Biochemist: The target is a DUF2019 domain-containing protein from Bacteroidota: MTDPIQEYIRLACEHGECILNGDSKKGNKIHKALMKSINQIRKGTSETREAFYQLLNHNNDSVKIWTSTALLATLEREAVLALETIAQNNKDIFSLTASGTLDCWNKGILTHILDWRQSETAD

The starting nanobody, numbered sequentially along its chain, is: EVQLVESGGGVVQPGGSLRLSCAASGSGIYIPDMAWYRQAPGKQRELVALINNLGQIVSADSVKGRFTISRVNAKDTVYLQMNSLRPEDTALYYCYMLIVIEGFTADYWGQGTLVTVSS

This is the structural model for those sequences.
């Protein structure tokens, strides 16, 4: 029906707008949908997962933060670089979130991020 | 369930000061981002200031030099010190936190605390 990668991008962009505008009700709903979308993509085809990996290079900061965070255990070097790039941009909400997320990762706080390569089967 | 509890709002004269606080209820949480947003009557909600777990801060240009955001991580609490208050600062002030619980991040919002600046 709907391309899961395009739907994910739409959701991540909208979540970013909700953070900018303080739209709490819509933002919380979209956050839940994003978690579900990421899990669906992880359990999808290898073609779908490869398309998701390419989103580390997407031009939207919210998409990059969501994607890099999800891939920290799978493509650590690439995900860290994506977050570092955002952290070094003009100071805004997204650059601070990227810096904070990297700190959490480096301190071992993000213990439940999955390594997508350890299981080729859907969970 | 995590809840955010704001306090410190009230009525103050122009030039006055107020200190807002917001604490997260819950255990086993980690909070990368803490922020204050505000919504004036008839206006869109806007970011006032955000502070991350590294102590880095962004603030709206309209409040720079007058408002100071700070956080105390041991208490899961964010503060907004508001000085030199003006009538245009009248708004409902909302606390925001990005919280990590059990491997999941989520956005949490307070109910809001009213600040009225009038003579």

How does it sit?

Structural biologist: All structures and outcomes here are computed, not measured. CDR1 and CDR2 lie along the target's helical stretch from I93 to C104. CDR3 reaches the target's H15, I19, H31, M35 and L110. The framework joins in, with the binder's Y37, R45 and W109 gathered around the target's G22.

Biochemist: What does the first round, D33N+A106K, do?

Structural biologist: Computed binding goes up, making this the incumbent, the design to beat. In CDR1, N33 keeps the aspartate's hydrogen bond to the target's T97 but sheds its charge and packing. In CDR3, K106 only grazes the target's H31, as alanine did. Framework L47 loses the target's I93. These contacts don't explain the gain, and neither replacement can be credited alone.

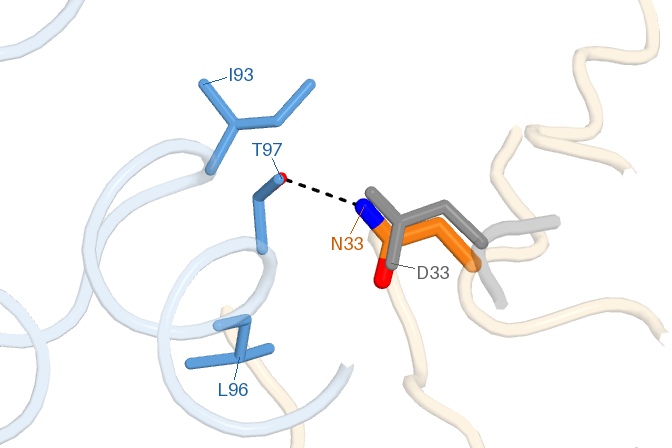
D33N near the target's I93, L96 and T97, with the old side chain gray, the new one orange and target residues blue. Throughout, dashed lines are the polar contacts of just the one model drawn; some don't hold up in repeat predictions, and the text doesn't count them.

Biochemist: And N53A, in CDR2?

Structural biologist: It is a poorer predicted binder than the incumbent. Asparagine hydrogen-bonds to the target's D103, which alanine's methyl group cannot do. Some packing appears elsewhere, but the lost polar contact probably matters more.

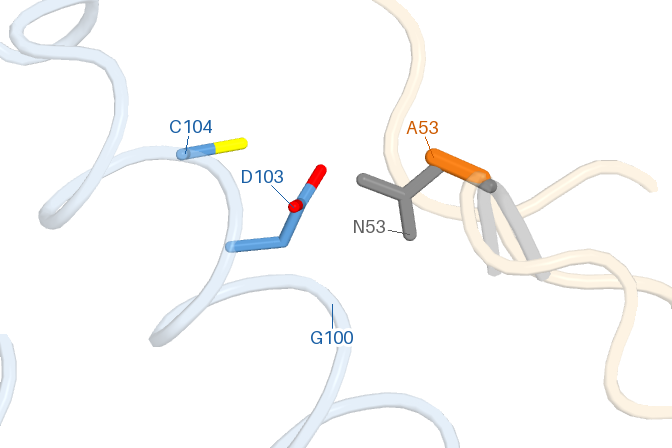
N53A beside the target's G100, D103 and C104.

Biochemist: What about N33Y+L54V?

Structural biologist: The modelled interface deteriorates sharply. Tyrosine keeps the hydrogen bond to the target's T97 and adds packing there. In CDR2, leucine lay against the target's S99 and D103, whereas the shorter valine reaches only D103. Lost reach or the bulky ring could be responsible.

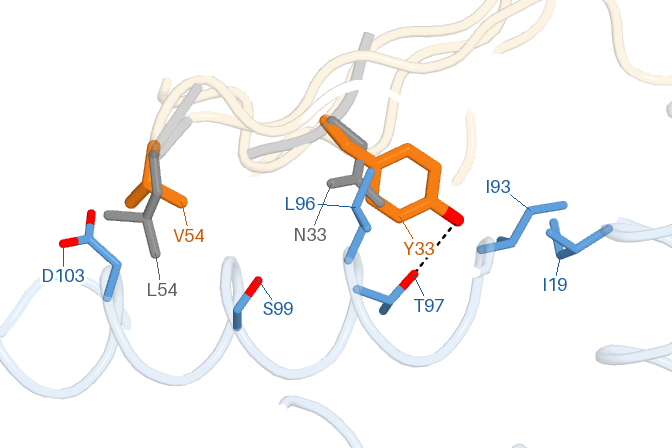
N33Y+L54V with the target's I19, I93, L96, T97, S99 and D103.

Biochemist: How does L50F+N52D fare?

Structural biologist: It scores far below the incumbent. Both positions are in CDR2. Phenylalanine covers the target's I93 and L96, as leucine did. Aspartate lacks asparagine's donor group, and the hydrogen bond to the target's L96 backbone gives way to one with S99. The binder's L54 and Q56 also lose contacts, suggesting that the pair unsettles the loop.

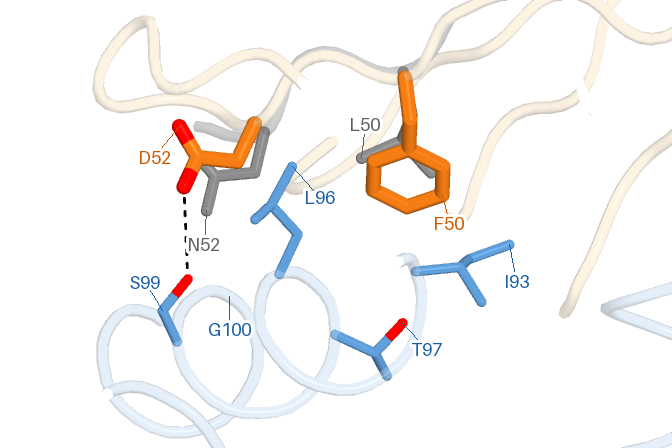
L50F+N52D near the target's I93, L96, T97, S99 and G100.

Biochemist: Next is Y30L+L54T.

Structural biologist: Computed binding goes down steeply. In the incumbent, CDR1's Y30 hydrogen-bonds to the target's D103 and K107 and rests on C104 and I109. Leucine, with neither ring nor hydroxyl, keeps only I109. Threonine at 54 loses the target's S99, as valine did. Either loss could contribute.

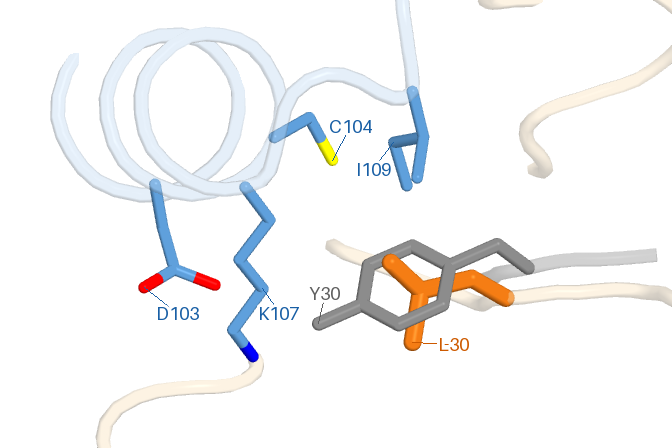
Y30L beside the target's D103, C104, K107 and I109.

Biochemist: What happens with N33M+N52I?

Structural biologist: The modelled interface deteriorates. Methionine lies against the target's L96 and T97, and isoleucine against L96, but the asparagines' hydrogen bonds to T97 and the L96 backbone are gone. The binder's N53 and Q56 lose theirs too. Nonpolar packing seems an inadequate substitute for this polar network.

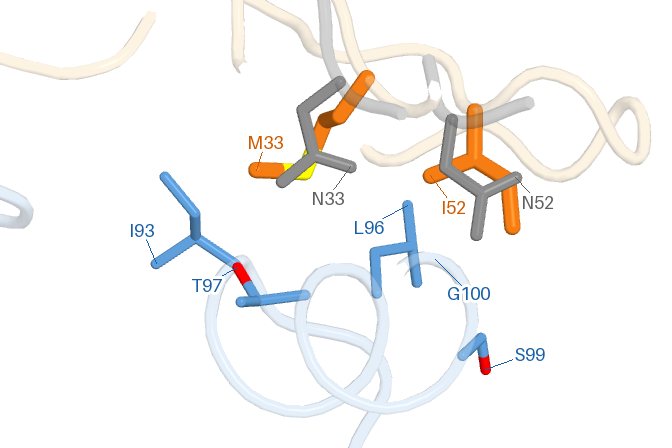
N33M+N52I near the target's I93, L96, T97, S99 and G100.

Biochemist: And E102P, in CDR3?

Structural biologist: This is a better predicted binder and becomes the incumbent. The glutamate's backbone hydrogen-bonded to the target's H112, while proline makes no lasting contact. However, the binder's F104 leaves H112 and settles against the target's W66, T69 and A70. Proline restricts the backbone, so it may favor a loop shape that seats the ring in this largely hydrophobic patch.

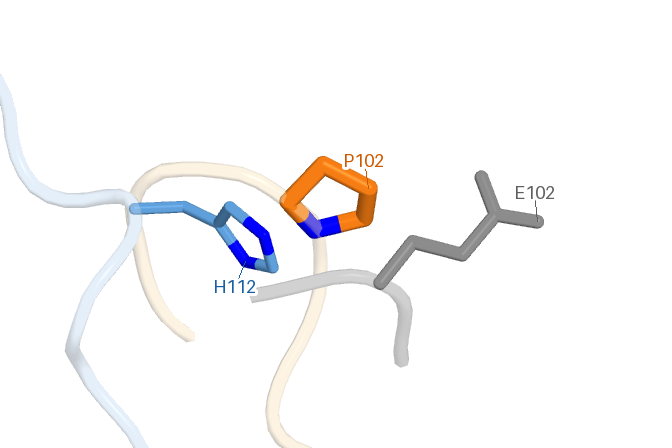
E102P with the target's H112.

Biochemist: What comes of N52V+T105Q?

Structural biologist: It scores far below the new incumbent, with no reliable placement on the target. Previously, the binder's N52 hydrogen-bonded to the target's L96 backbone, and CDR3's T105 used its own backbone to bond to the target's H31. Valine cannot make asparagine's side-chain bond, but without a trustworthy pose the cause stays open.

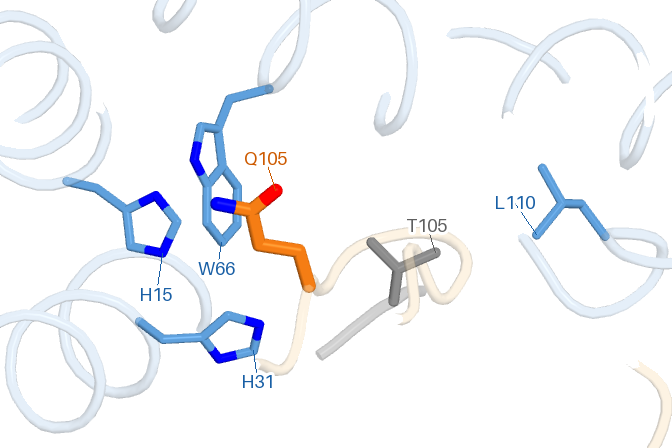
T105Q, with the variant laid onto the earlier design's pose, near the target's H15, H31, W66 and L110.

Biochemist: How about V100S?

Structural biologist: Computed binding goes down. This CDR3 valine nestles against I109 and L110 in a target loop, and the small, polar serine hardly reaches them. The binder's N53 also loses a hydrogen bond to the target's G100 backbone. The likely lesson is that those hydrophobic side chains need a nonpolar partner.

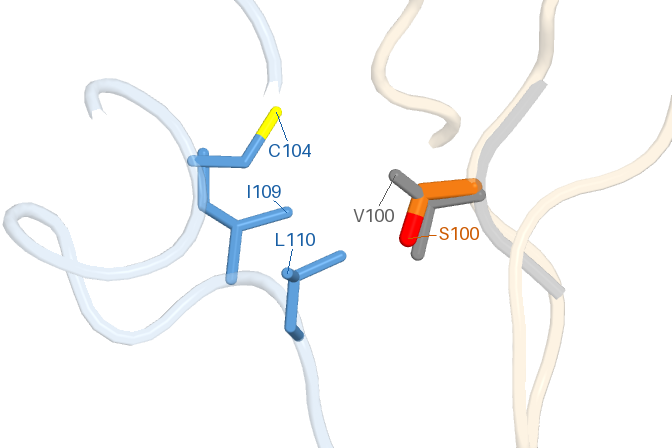
V100S beside the target's C104, I109 and L110.

Biochemist: Then I57V+D107S?

Structural biologist: The pair scores below the incumbent. CDR2 position 57 only brushes the target's L96 with either residue. In CDR3, aspartate hydrogen-bonded to the target's H15 and packed against I19, while serine merely skims I19 and N28. The binder's Q56 also loses its bond to the target's S99. I suspect the missing carboxylate, though it isn't isolated.

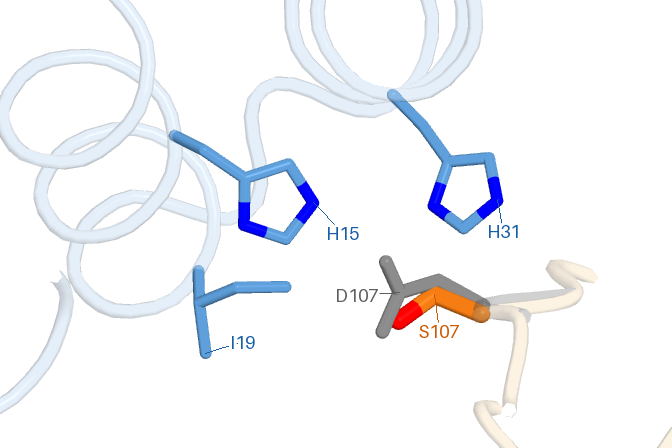
D107S near the target's H15, I19 and H31.

Biochemist: What does F104L+K106V give?

Structural biologist: A poorer predicted binder. Phenylalanine spans the target's M35, I38, W66, T69 and A70, whereas leucine retains only M35. Lysine, which packs against the target's H31 in the incumbent, gives way to a valine that scarcely meets it. Both CDR3 side chains shrink, and the reduced coverage plausibly explains the decline.

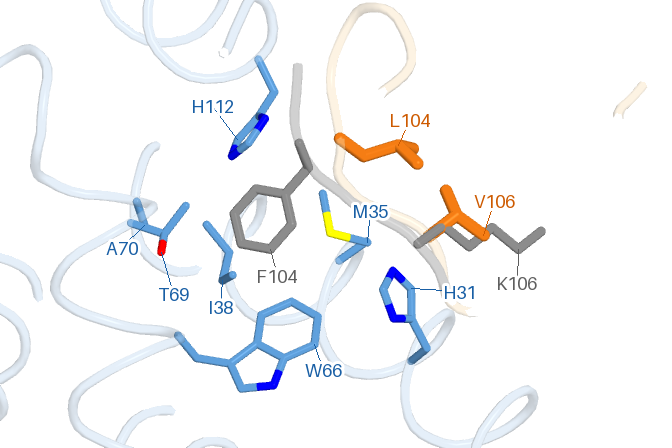
F104L+K106V with the target's H31, M35, I38, W66, T69, A70 and H112.

Biochemist: And N33T+N53Y?

Structural biologist: The modelled interface deteriorates badly, and the predicted pose is too uncertain to read. In the incumbent, N33 bonds to the target's T97, and N53 to D103 and the G100 backbone. Tyrosine may be too large so close to the helix, but threonine could contribute as well.

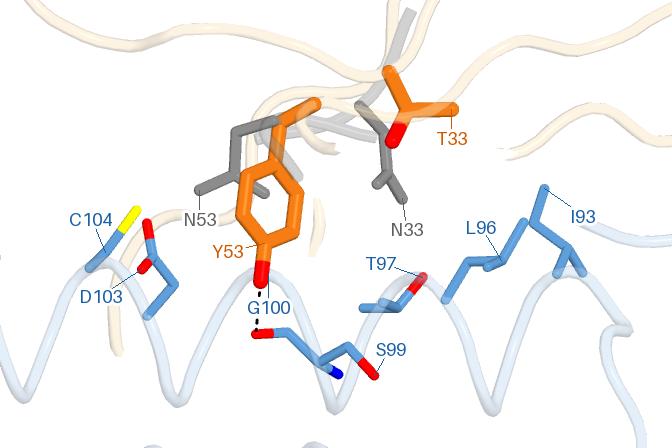
N53Y+N33T near the target's I93, L96, T97, S99, G100, D103 and C104.

Biochemist: What about N33T+N52Q?

Structural biologist: Computed binding goes down heavily, again without a dependable pose. Glutamine keeps the amide that bonded to the target's L96 backbone but carries it one carbon farther out, which might spoil the geometry. This round and the previous one share threonine at the position facing the target's T97, so that is also a suspect.

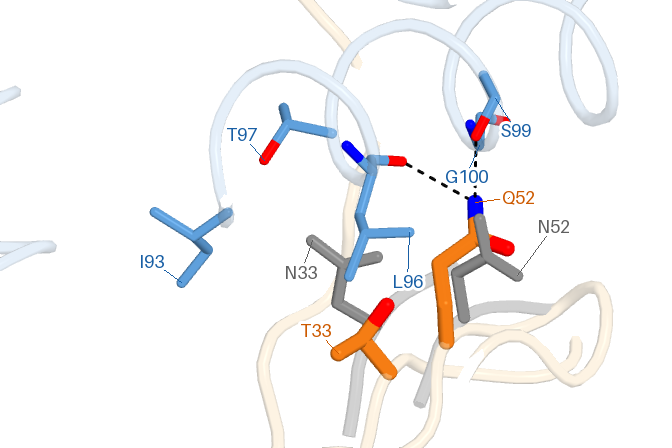
N52Q+N33T near the target's I93, L96, T97, S99 and G100.

Biochemist: How does P32H, in CDR1, turn out?

Structural biologist: It is a much poorer predicted binder. Proline rested on the target's C104, but histidine finds no stable partner and the nanobody shifts. The binder's R45 loses its bond to the target's G22 backbone, while its Y96 and V100 come off the target's I19 and I109, respectively. A polar ring apparently fits badly here, with effects across the interface.

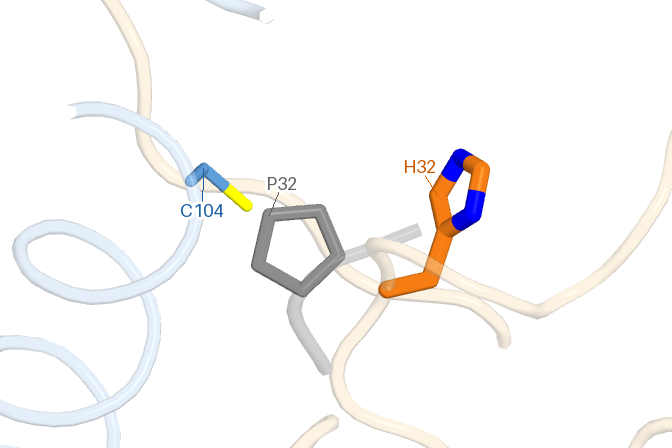
P32H beside the target's C104.

Biochemist: And P32I+N33D?

Structural biologist: The modelled interface improves, and this becomes the incumbent. Isoleucine keeps proline's contact with the target's C104 and extends to G100, where glycine leaves room on the helix. The restored aspartate keeps the hydrogen bond to the target's T97 and regains packing. The binder's R45 gains a bond to the target's S24, while its Q56 loses the one to S99. An aliphatic side chain may suit position 32 better than histidine's ring, though the credit can't be divided between the replacements.

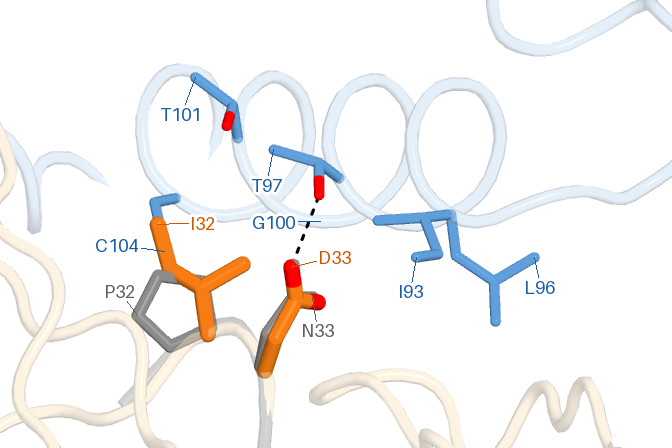
P32I+N33D with the target's I93, L96, T97, G100, T101 and C104.

Biochemist: Which design is best overall?

Structural biologist: That last one, a far better predicted binder than the start, with a confidently modelled interface. It carries P32I, E102P and A106K, and position 33 is back to aspartate. Its sequence is: EVQLVESGGGVVQPGGSLRLSCAASGSGIYIIDMAWYRQAPGKQRELVALINNLGQIVSADSVKGRFTISRVNAKDTVYLQMNSLRPEDTALYYCYMLIVIPGFTKDYWGQGTLVTVSS

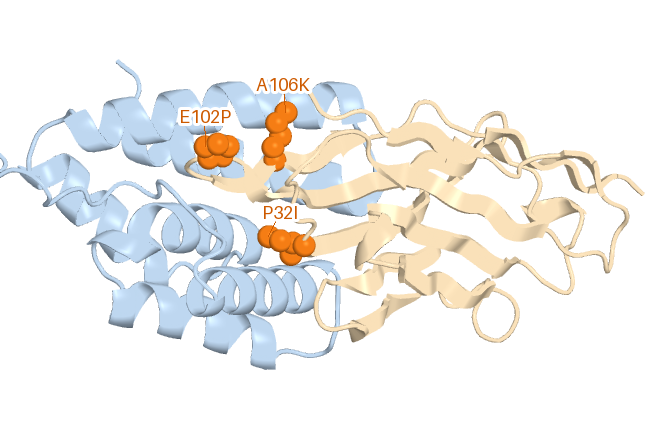
The whole final complex, target pale blue and binder pale orange, with side chains that differ from the start as orange spheres.

Biochemist: So what does this target want?

Structural biologist: Along the target's I93 to C104 stretch, the predictions favor compact hydrogen-bonding residues on the binder: aspartate or asparagine at 33 for T97, asparagine at 52 for the L96 backbone, and asparagine at 53 for G100 or D103. Around them, they favor the binder's Y30, I32, L50 and L54 for packing.

In CDR3, they favor nonpolar V100 against the target's I109 and L110, and aromatic F104 in the patch around W66, apparently positioned by P102. The binder's K106 lies against the target's H31, and framework Y37, R45 and W109 hold the region around G22. The binder's D107 may be worth keeping, although it has no clear contact in the final model.

The clearest things to avoid are histidine at 32, alanine at 53 and serine at 100. Paired replacements also argue, less directly, against changing N52, putting threonine at 33, or shrinking the side chains at 30, 54 and 104.